Designing a minibinder against Nosocomiicoccus TRAP

The site on the signal transduction protein TRAP from Nosocomiicoccus poses a mixed chemical problem. It offers nonpolar side chains to cover, a strand backbone with hydrogen bonds to satisfy, and many acidic groups that are costly to take out of water without a partner. Here a 65-residue minibinder meets that surface with strands and a loop.

Target sequence, possibly one domain of the protein: MYFHKTNGTVDYLESLKEKYPNAHLQANPNTGILYYEDNEAKSEFETEQSYEIVDSKGDLSEDHPTYAVHIPAYGLGKSTIISHLSDFRSELDNVKGVKSYRIARKLDQDSYLVIVTFTSIDAYHDFKETDTFKNYLTQDVLKKFQNEESMFQDFATSQLYFTVKEVEQDEEDEF

Starting binder sequence: HRRTVRRIPGDEDEDADVYEFEYEDEDEDGTITTYRVRQDKDGRFISFRLTIDYPDGRTRRFLLN

Modelled complex:
């Protein structure tokens, strides 16, 4: 199983989604994301990032908040990240409000992608207060897999993506 | 990138304030994307809104949740 994604503006990604209607579109103020899963190592996107799924539970959902963490793993980090994420996955099974997750290894680079889909935005915020998050996914924890001696610094990054629903004018939620 | 911050006071029967952040980006073709993010005082997300204004005058509105 492979996970494929591309980032871009919502406008661009909507046009791309017309060609791939089973792909999921979500966004935040930084970027949009379009993603899908299949059994092909090769993506149908022109500009894609493709990952081999090494662990998974549940179904991804376009209609639920999606937390994505990119984790560079260099040098000794390449061997230690695997057990770290295996332990994380075991702990994650006990976290309330987790709908689904993916742990995936990038096909052409030394990095991992962790995806967690939550039942609600509140569940995401509650997760950030758990020992599971604090012990496995903080910047202080994740930097141990990174090459601090390199002139080229790749840092772990994370994004929270939201459901994108087009509304007619005057459907503002504050009225 | 332009950014503004506004405070929206809570209702009379609630002591929680809402903070609104607005971000505006313009693409090379003149398309303007505006994000409106609302958070409580603890930084918990309440809502995101997105507006896309095209050079031809079309506007599209989205709720992100």
């Amino acid at each position: 199983m492979y996970f494929h994604k591309t980032n871009g503006t919502v406008d661009y990604l909507e046009s791309l989604k017309e060609k791939y209607p089973n792909a999921h579109l979500q966004a935040n103020p930084n970027t949009g994301i379009l993603y899908y899963e299949d059994n092909e190592a090769k993506s149908e996107f022109e500009t894609e990032q493709s990952y081999e799924i090494v662990d998974s539970k549940g179904d991804l959902s376009e209609d639920h908040p999606t937390y994505a963490v990119h984790i560079p793993a260099y040098g000794l980090g390449k061997s230690t990240i695997i057990s770290h994420l295996s332990d994380f996955r075991s702990e994650l099974d006990n976290v309330k409000g987790v709908k689904s997750y993916r742990i995936a290894r990038k096909l052409d680079q030394d990095s991992y992608l962790v995806i967690v889909t939550f039942t609600s935005i509140d569940a995401y915020h509650d997760f950030k207060e758990t020992d599971t998050f604090k012990n496995y996914l903080t910047q202080d924890v994740l930097k141990k897999f990174q090459n601090e001696e390199s002139m080229f610094q790749d840092f772990a990054t994370s994004q929270l993506y939201f459901t994108v629903k087009e509304v007619e004018q005057d459907e503002e939620d504050e009225f | 990138h332009r950014r503004t911050v506004r405070r929206i006071p809570g209702d009379e029967d609630e002591d929680a304030d809402v903070y609104e952040f607005e971000y505006e980006d313009e693409d090379e073709d003149g398309t303007i994307t505006t994000y409106r993010v609302r958070q409580d005082k603890d930084g918990r997300f309440i809502s995101f809104r997105l507006t896309i204004d095209y050079p031809d005058g079309r506007t599209r509105r989205f709720l992100l949740n």

Nothing here is measured in a laboratory: every structure and every outcome is a computed prediction.

In the starting model, the binder's fifth strand pairs with the target backbone at Thr163, Lys165 and Val167. Its third and fourth strands cover target Val10, Pro29 and Phe162, while a loop meets the target helix bearing His125. Each trial makes one or more mutations in the best design so far, called the reference, and is compared with it. Mutations always refer to the binder.

Trial 1. When p.Tyr35Phe is introduced into the starting design, predicted binding improves. Both rings, in the third strand, rest against target Asn28 and Pro29, so the contacts do not explain the gain. One possibility is that the tyrosine hydroxyl pays a price for partial burial that phenylalanine avoids. The mutation is carried forward in the new reference.

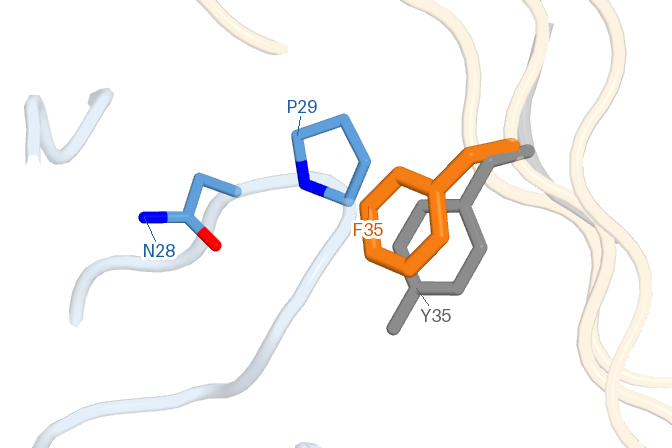
Close-up of p.Tyr35Phe, with the old side chain gray, the new one orange, and target Asn28 and Pro29 blue. These views use one predicted model apiece and draw its polar contacts as dashes; the text goes by what most predictions agree on, which may be fewer bonds.

Trial 2. Should p.Phe45Ile be made, recognition of the target is expected to stay about the same. Isoleucine in this loop still touches target Ile121, His125 and Phe162 and keeps the backbone hydrogen bond to His125, although it misses Leu160. A smaller hydrophobic group apparently does most of the ring's job. The reference keeps Phe45.

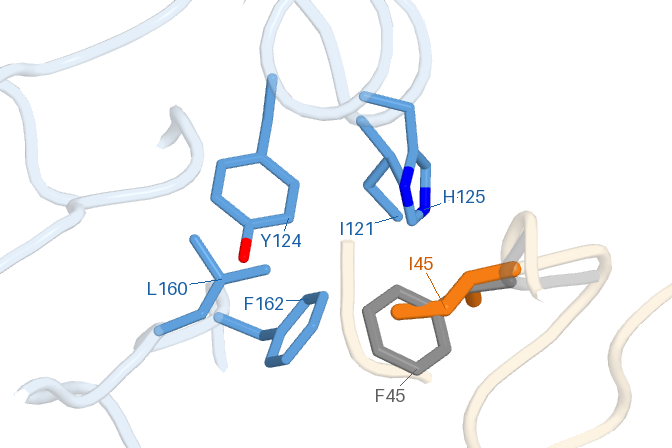
The p.Phe45Ile site with target Ile121, His125, Leu160 and Phe162.

Trial 3. Predicted binding by the p.Arg44Ser variant trails that of the reference. In the reference, this loop arginine forms salt bridges with target Asp122, Asp126 and Glu129, hydrogen-bonds to the Asp122 backbone and lies against His125. Serine retains only the His125 contact. Binder Phe45 also loses target His125 and Leu160, though binder Val37 gains Pro29. A short, neutral side chain seems poorly matched to this acidic helix, and Arg44 stays.

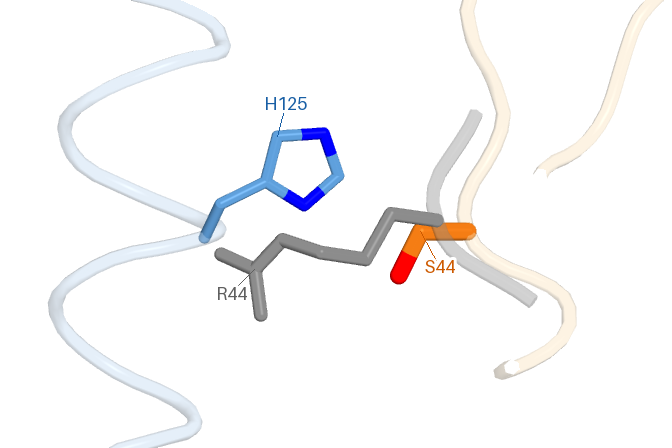
The p.Arg44Ser site beside target His125, with the old binder laid onto the new pose.

Trial 4. The takeaway for p.Arg44Asn is that modelled binding deteriorates. Asparagine touches target His125, but its uncharged amide replaces none of arginine's polar interactions. Next door, binder Phae45 loses its hold on target Ile121 and His125, backbone hydrogen bond included. This suggests that Arg44, which is retained, also helps seat its neighbour.

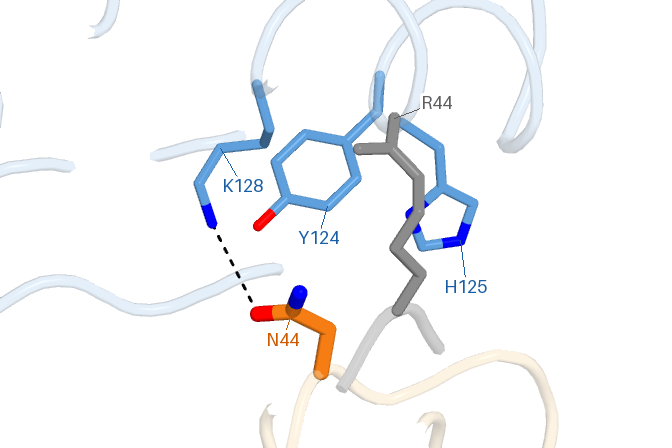
The p.Arg44Asn site with target Tyr124, His125 and Lys128.

Trial 5. When p.Arg61Gln/p.Leu64Ala/p.Asn65Asp is introduced, predicted binding declines sharply, and the set is dropped. In the reference's fifth strand, Arg61 and Asn65 pair with the backbone of target Val167 and Thr163, while Leu64 nestles against target Ala27, Phe162 and Val164. The variant cannot be placed reliably, so its contacts are unknown. Lost leucine packing is a plausible cause, but the mutations are not separated.

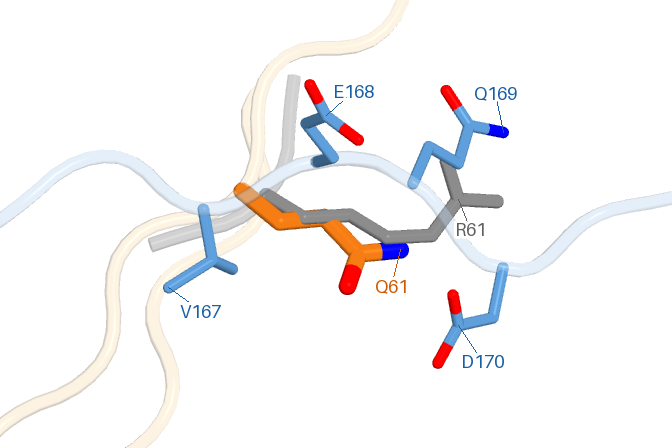
The p.Arg61Gln site with target Val167, Glu168, Gln169 and Asp170.

Trial 6. Should p.Tyr23Thr be made, predicted recognition continues essentially unaltered. Tyrosine in the second strand leans on target Pro29, whereas threonine finds no lasting partner. Elsewhere, binder Arg38 and Arg61 pick up target Phe175 and Glu172, respectively. The ring's contact may be minor, or these gains may offset its loss. Tyr23 stays.

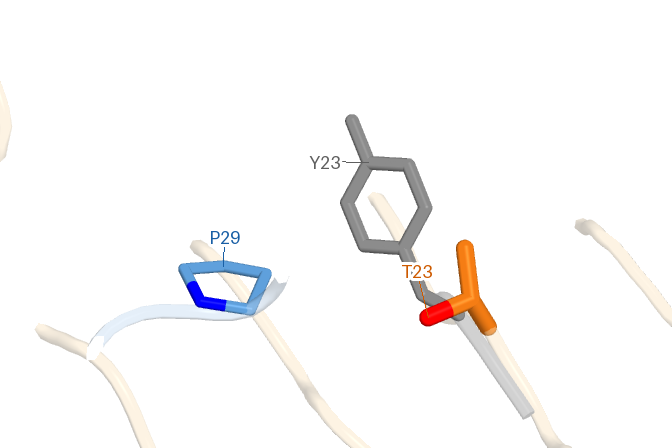
The p.Tyr23Thr site beside target Pro29.

Trial 7. Computed binding by the p.Arg49Leu variant resembles that of the reference. Arginine in the fourth strand only grazes target Glu172, while leucine settles against both Glu172 and Phe175. Binder Arg36 and Arg38 also engage that phenylalanine. These target residues lie in its terminal tail, whose likely mobility may limit the value of added contacts. The mutation is not kept.

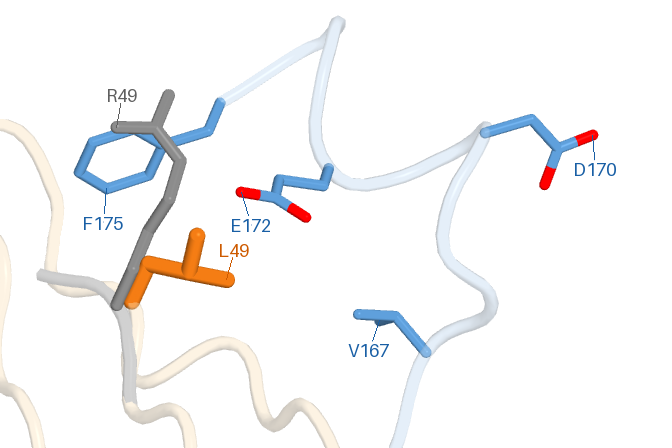
The p.Arg49Leu site with target Val167, Asp170, Glu172 and Phe175.

Trial 8. For p.Arg3Gln/p.Arg38Gln/p.Arg60Phe, the takeaway is a large loss of predicted binding. In the reference, binder Arg3 (first strand) merely brushes target Pro29 and Asn30, and Arg38 (third strand) hardly reaches target Glu172. Arg60, in the fifth strand, forms salt bridges with target Asp11, Glu14 and Glu166. Its removal is the natural suspect, but the variant has no trustworthy bound structure, and every mutation here removes positive charge. None is kept.

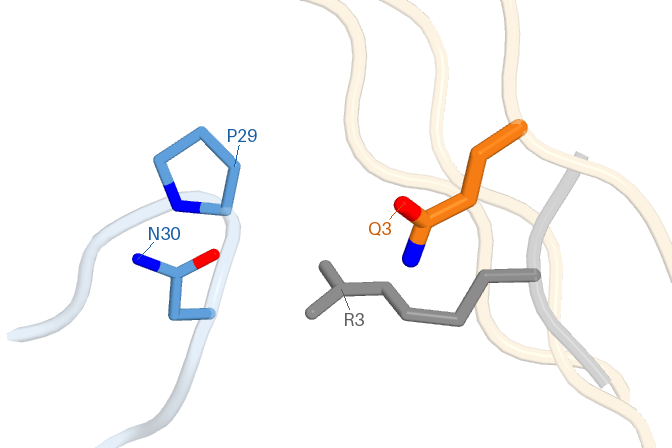
The p.Arg3Gln site near target Pro29 and Asn30, with the variant laid onto the earlier design's pose.

Trial 9. When p.Arg44Ile is introduced, modelled binding declines. Isoleucine preserves the contact with target His125 but cannot form arginine's salt bridges, and binder Phe45 again comes away from target Ile121 and His125. Hydrophobic bulk thus falls short just as serine and asparagine do, pointing to a need for charge and reach. Arg44 remains.

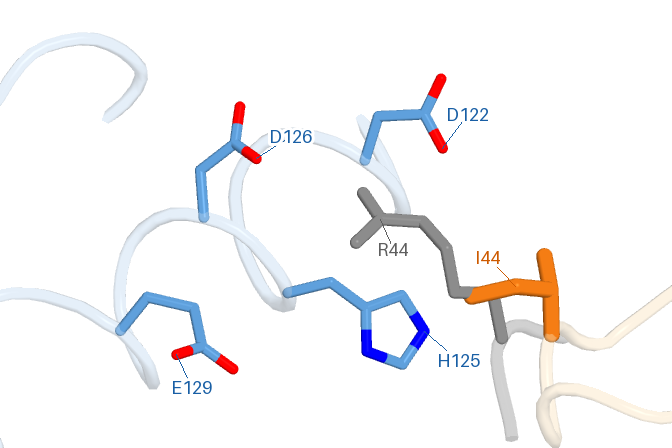
The p.Arg44Ile site with target Asp122, His125, Asp126 and Glu129.

Trial 10. Should p.Arg44Lys/p.Leu63Thr/p.Leu64Ala be made, recognition is predicted to deteriorate. Lysine still touches target His125 but bridges only to Glu129. Thr63 preserves the backbone pairing with target Lys165 and adds contact with Val167, while Ala64 reaches target Phe162 but no longer Ala27 or Val164. Despite new contacts elsewhere, binder Phe45 loses some packing and Asn65 loses its backbone pairing with target Thr163. Either the loop or the strand could be responsible, and the set is discarded.

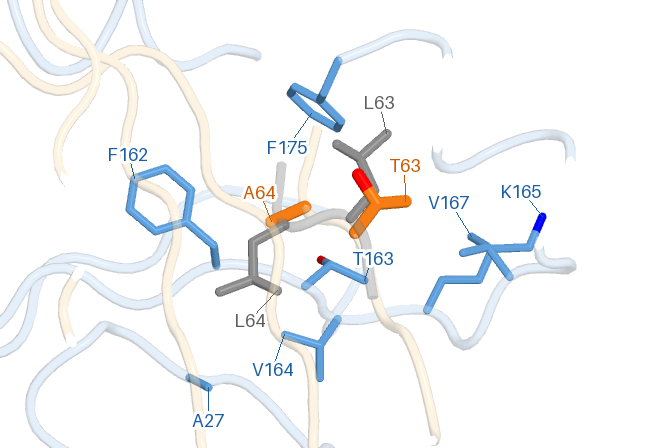
The p.Leu63Thr/p.Leu64Ala sites with target Ala27, Phe162, Val164, Lys165 and Val167.

Trial 11. Predicted binding by the p.Arg61Leu variant is close to that of the reference. Leucine trades arginine's contacts with target Gln169 and Asp170 for packing against Val167, and the backbone hydrogen bond to Val167 survives. Strand pairing uses main-chain atoms, which probably explains why such a different side chain is tolerated. The reference is unchanged.

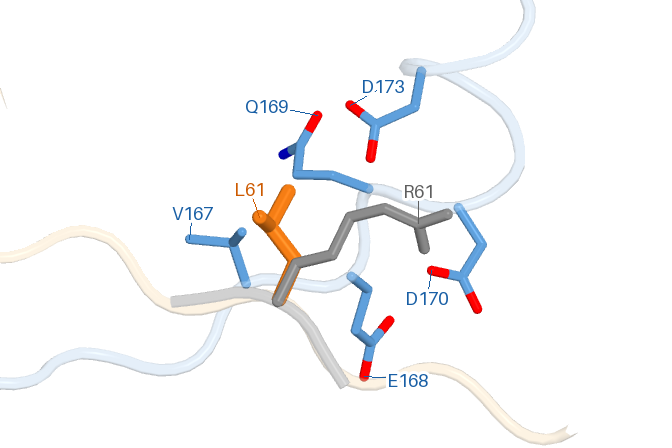
The p.Arg61Leu site with target Val167, Gln169, Asp170 and Asp173.

Trial 12. The takeaway for p.Arg44Gln/p.Arg60Leu/p.Leu63Tyr is that computed binding deteriorates greatly. No dependable pose emerges, so the fate of the backbone bond from binder position 63 to target Lys165 is unknown. Neutral replacements cannot reproduce the salt bridges of Arg44 and Arg60, and leaving both acidic patches unpaired is a reasonable explanation, although the tyrosine may contribute. The set is not kept.

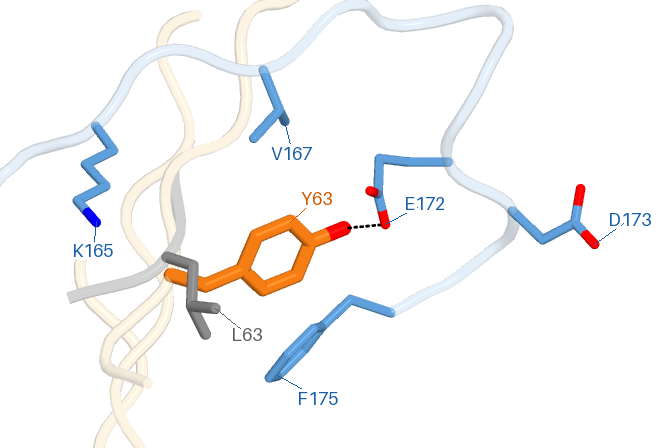
The p.Leu63Tyr site with target Lys165, Val167, Glu172 and Phe175.

Trial 13. When p.Arg61Trp is introduced, predicted binding holds steady. Like arginine, tryptophan pairs with the backbone of target Val167 and touches Gln169 and Asp170, and it also reaches Glu168. Together with the leucine result, this suggests that the backbone matters more here than side-chain size or charge. Arg61 stays.

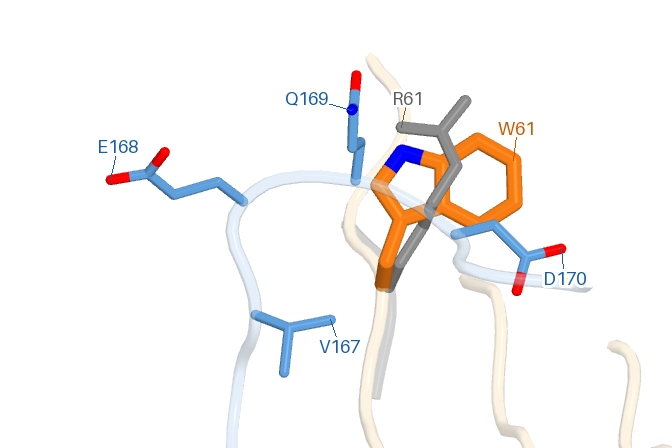
The p.Arg61Trp site with target Val167, Glu168, Gln169 and Asp170.

Trial 14. Should p.Asp27Glu be made, recognition of the target is expected to improve. The mutation lengthens a second-strand side chain by a methylene group while keeping its charge. Neither version makes sustained contact with the target, and binder Phe45 actually loses its contact with target Phe162, so the interface offers no explanation. Glu27 joins Phe35 in the reference.

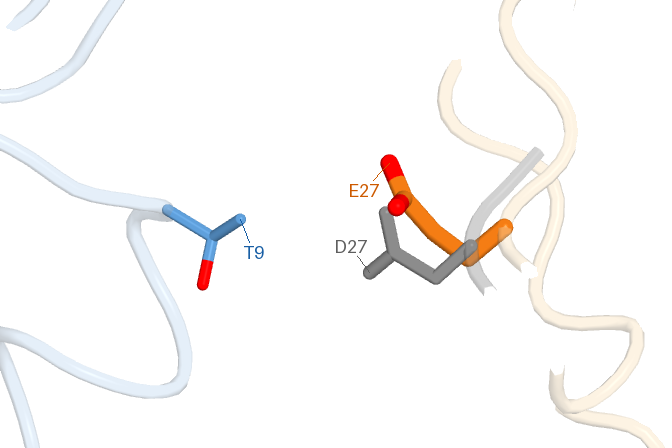
The p.Asp27Glu site with target Thr9.

Trial 15. Modelled binding by the p.Asn65Ser variant resembles that of the reference. At the binder's last position, both residues make the same backbone hydrogen bonds to target Thr163. As at position 61, the main chain appears to do the work. The reference retains Asn65.

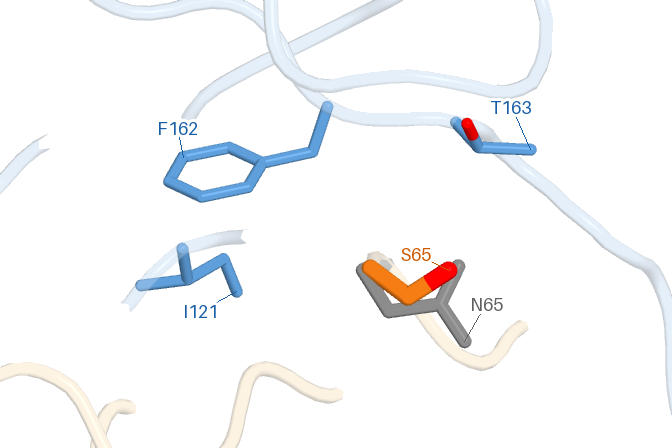
The p.Asn65Ser site with target Ile121, Phe162 and Thr163.

Trial 16. For p.Val37Phe/p.Tyr54Phe/p.Leu64Lys, the takeaway is a steep fall in predicted binding. The variant's placement is too uncertain to read, but the reference suggests several hazards. Third-strand Val37, which skims target Pro29, becomes bulkier. Fourth-strand Tyr54, which hydrogen-bonds to target Asp11, loses its hydroxyl. Leu64 gives way to a charge facing nonpolar target Ala27, Phe162 and Val164. Any of these could matter, and none is kept.

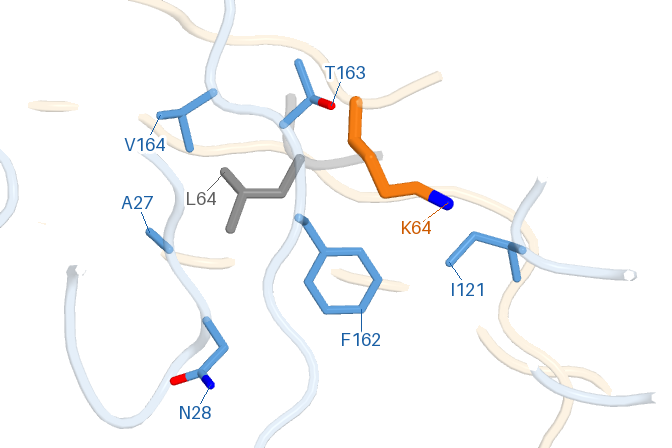
The p.Leu64Lys site with target Ala27, Phe162 and Val164.

Trial 17. When p.Gln39Glu is introduced, computed binding declines. Neither residue at this third-strand position keeps contact with the target. Elsewhere, binder Arg3 loses a hydrogen bond to target Asn30 and binder Arg44 its salt bridge to Asp122, although some packing on the target's tail is gained. The added negative charge may act indirectly, or be repelled by the acidic target. Gln39 stays.

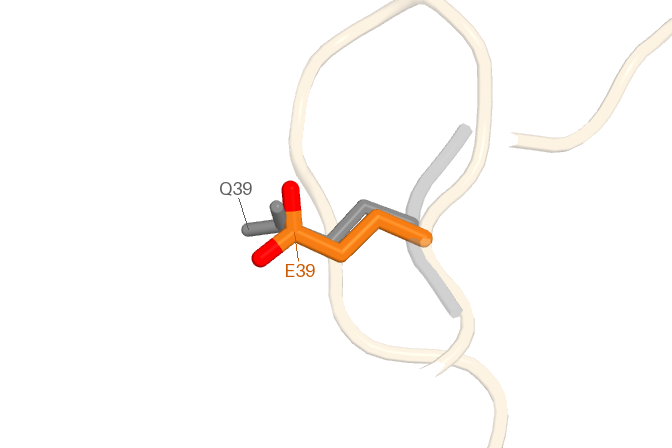
The p.Gln39Glu site, with no target residue close enough to be drawn.

Trial 18. Should p.Phe48Val/p.Leu50Met/p.Thr51Arg be made, predicted recognition improves. In the fourth strand, Val48 keeps phenylalanine's contact with target Phe162 but gives up Pro29, and Met50 covers target Val10 as leucine does. Arg51 reaches target Phe175, where threonine has no steady partner. Binder Tyr23, Thr34 and Phe45 also gain target Pro29, Phe175 and Phe162, respectively. The benefit may come from this broader repacking, with no mutation individually credited, and the set is carried forward.

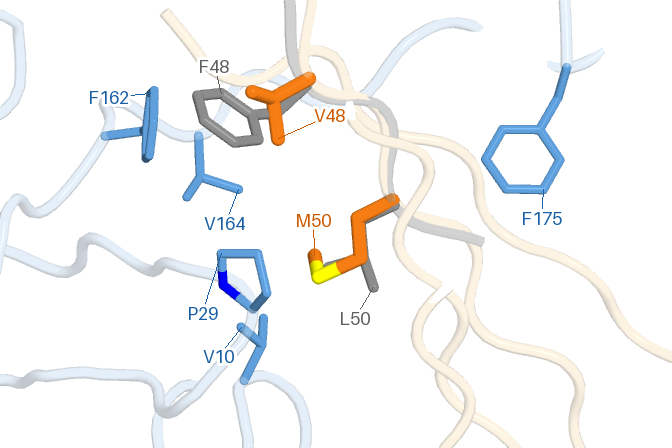
The p.Phe48Val/p.Leu50Met sites with target Val10, Pro29, Phe162, Val164 and Phe175.

The best design overall carries p.Asp27Glu/p.Tyr35Phe/p.Phe48Val/p.Leu50Met/p.Thr51Arg. Its predicted binding is far better than that of the starting design, and its interface is modelled with confidence.

Final binder sequence: HRRTVRRIPGDEDEDADVYEFEYEDEEEDGTITTFRVRQDKDGRFISVRMRIDYPDGRTRRFLLN

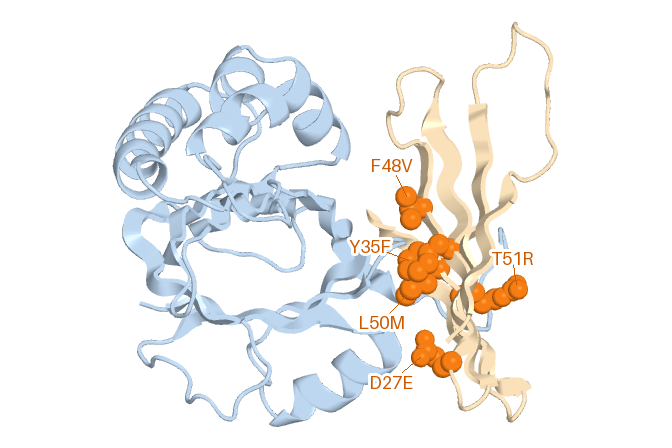
The whole final complex, with the target pale blue, the binder pale orange, and side chains that differ from the start as orange spheres.

The predictions favor a binder that pairs a strand with target Thr163, Lys165 and Val167 through the backbone of its positions 65, 63 and 61. Side chains at 61 and 65 tolerate the substitutions tried singly. Beside this pairing, the favored design covers the target's nonpolar surface: binder Phe35 meets target Pro29, phenylalanine or isoleucine at 45 meets target Ile121, and Leu64 meets target Ala27, Phe162 and Val164. Binder Val48, Met50 and Arg51 are favored as a group, and Glu27 for reasons the contacts do not reveal.

The predictions also favor long, positive side chains facing the acidic patches. The clearest case is binder Arg44, near target Asp126. Binder Arg60, near target Glu14 and Glu166, looks important too, though its evidence, like that for Leu64 and the Tyr54 hydroxyl, comes only from combined mutations. The changes to avoid are neutralizing those arginines, shrinking or charging position 64, and placing an acid at 39. Extra contacts with the target's tail do not by themselves promise better predicted binding.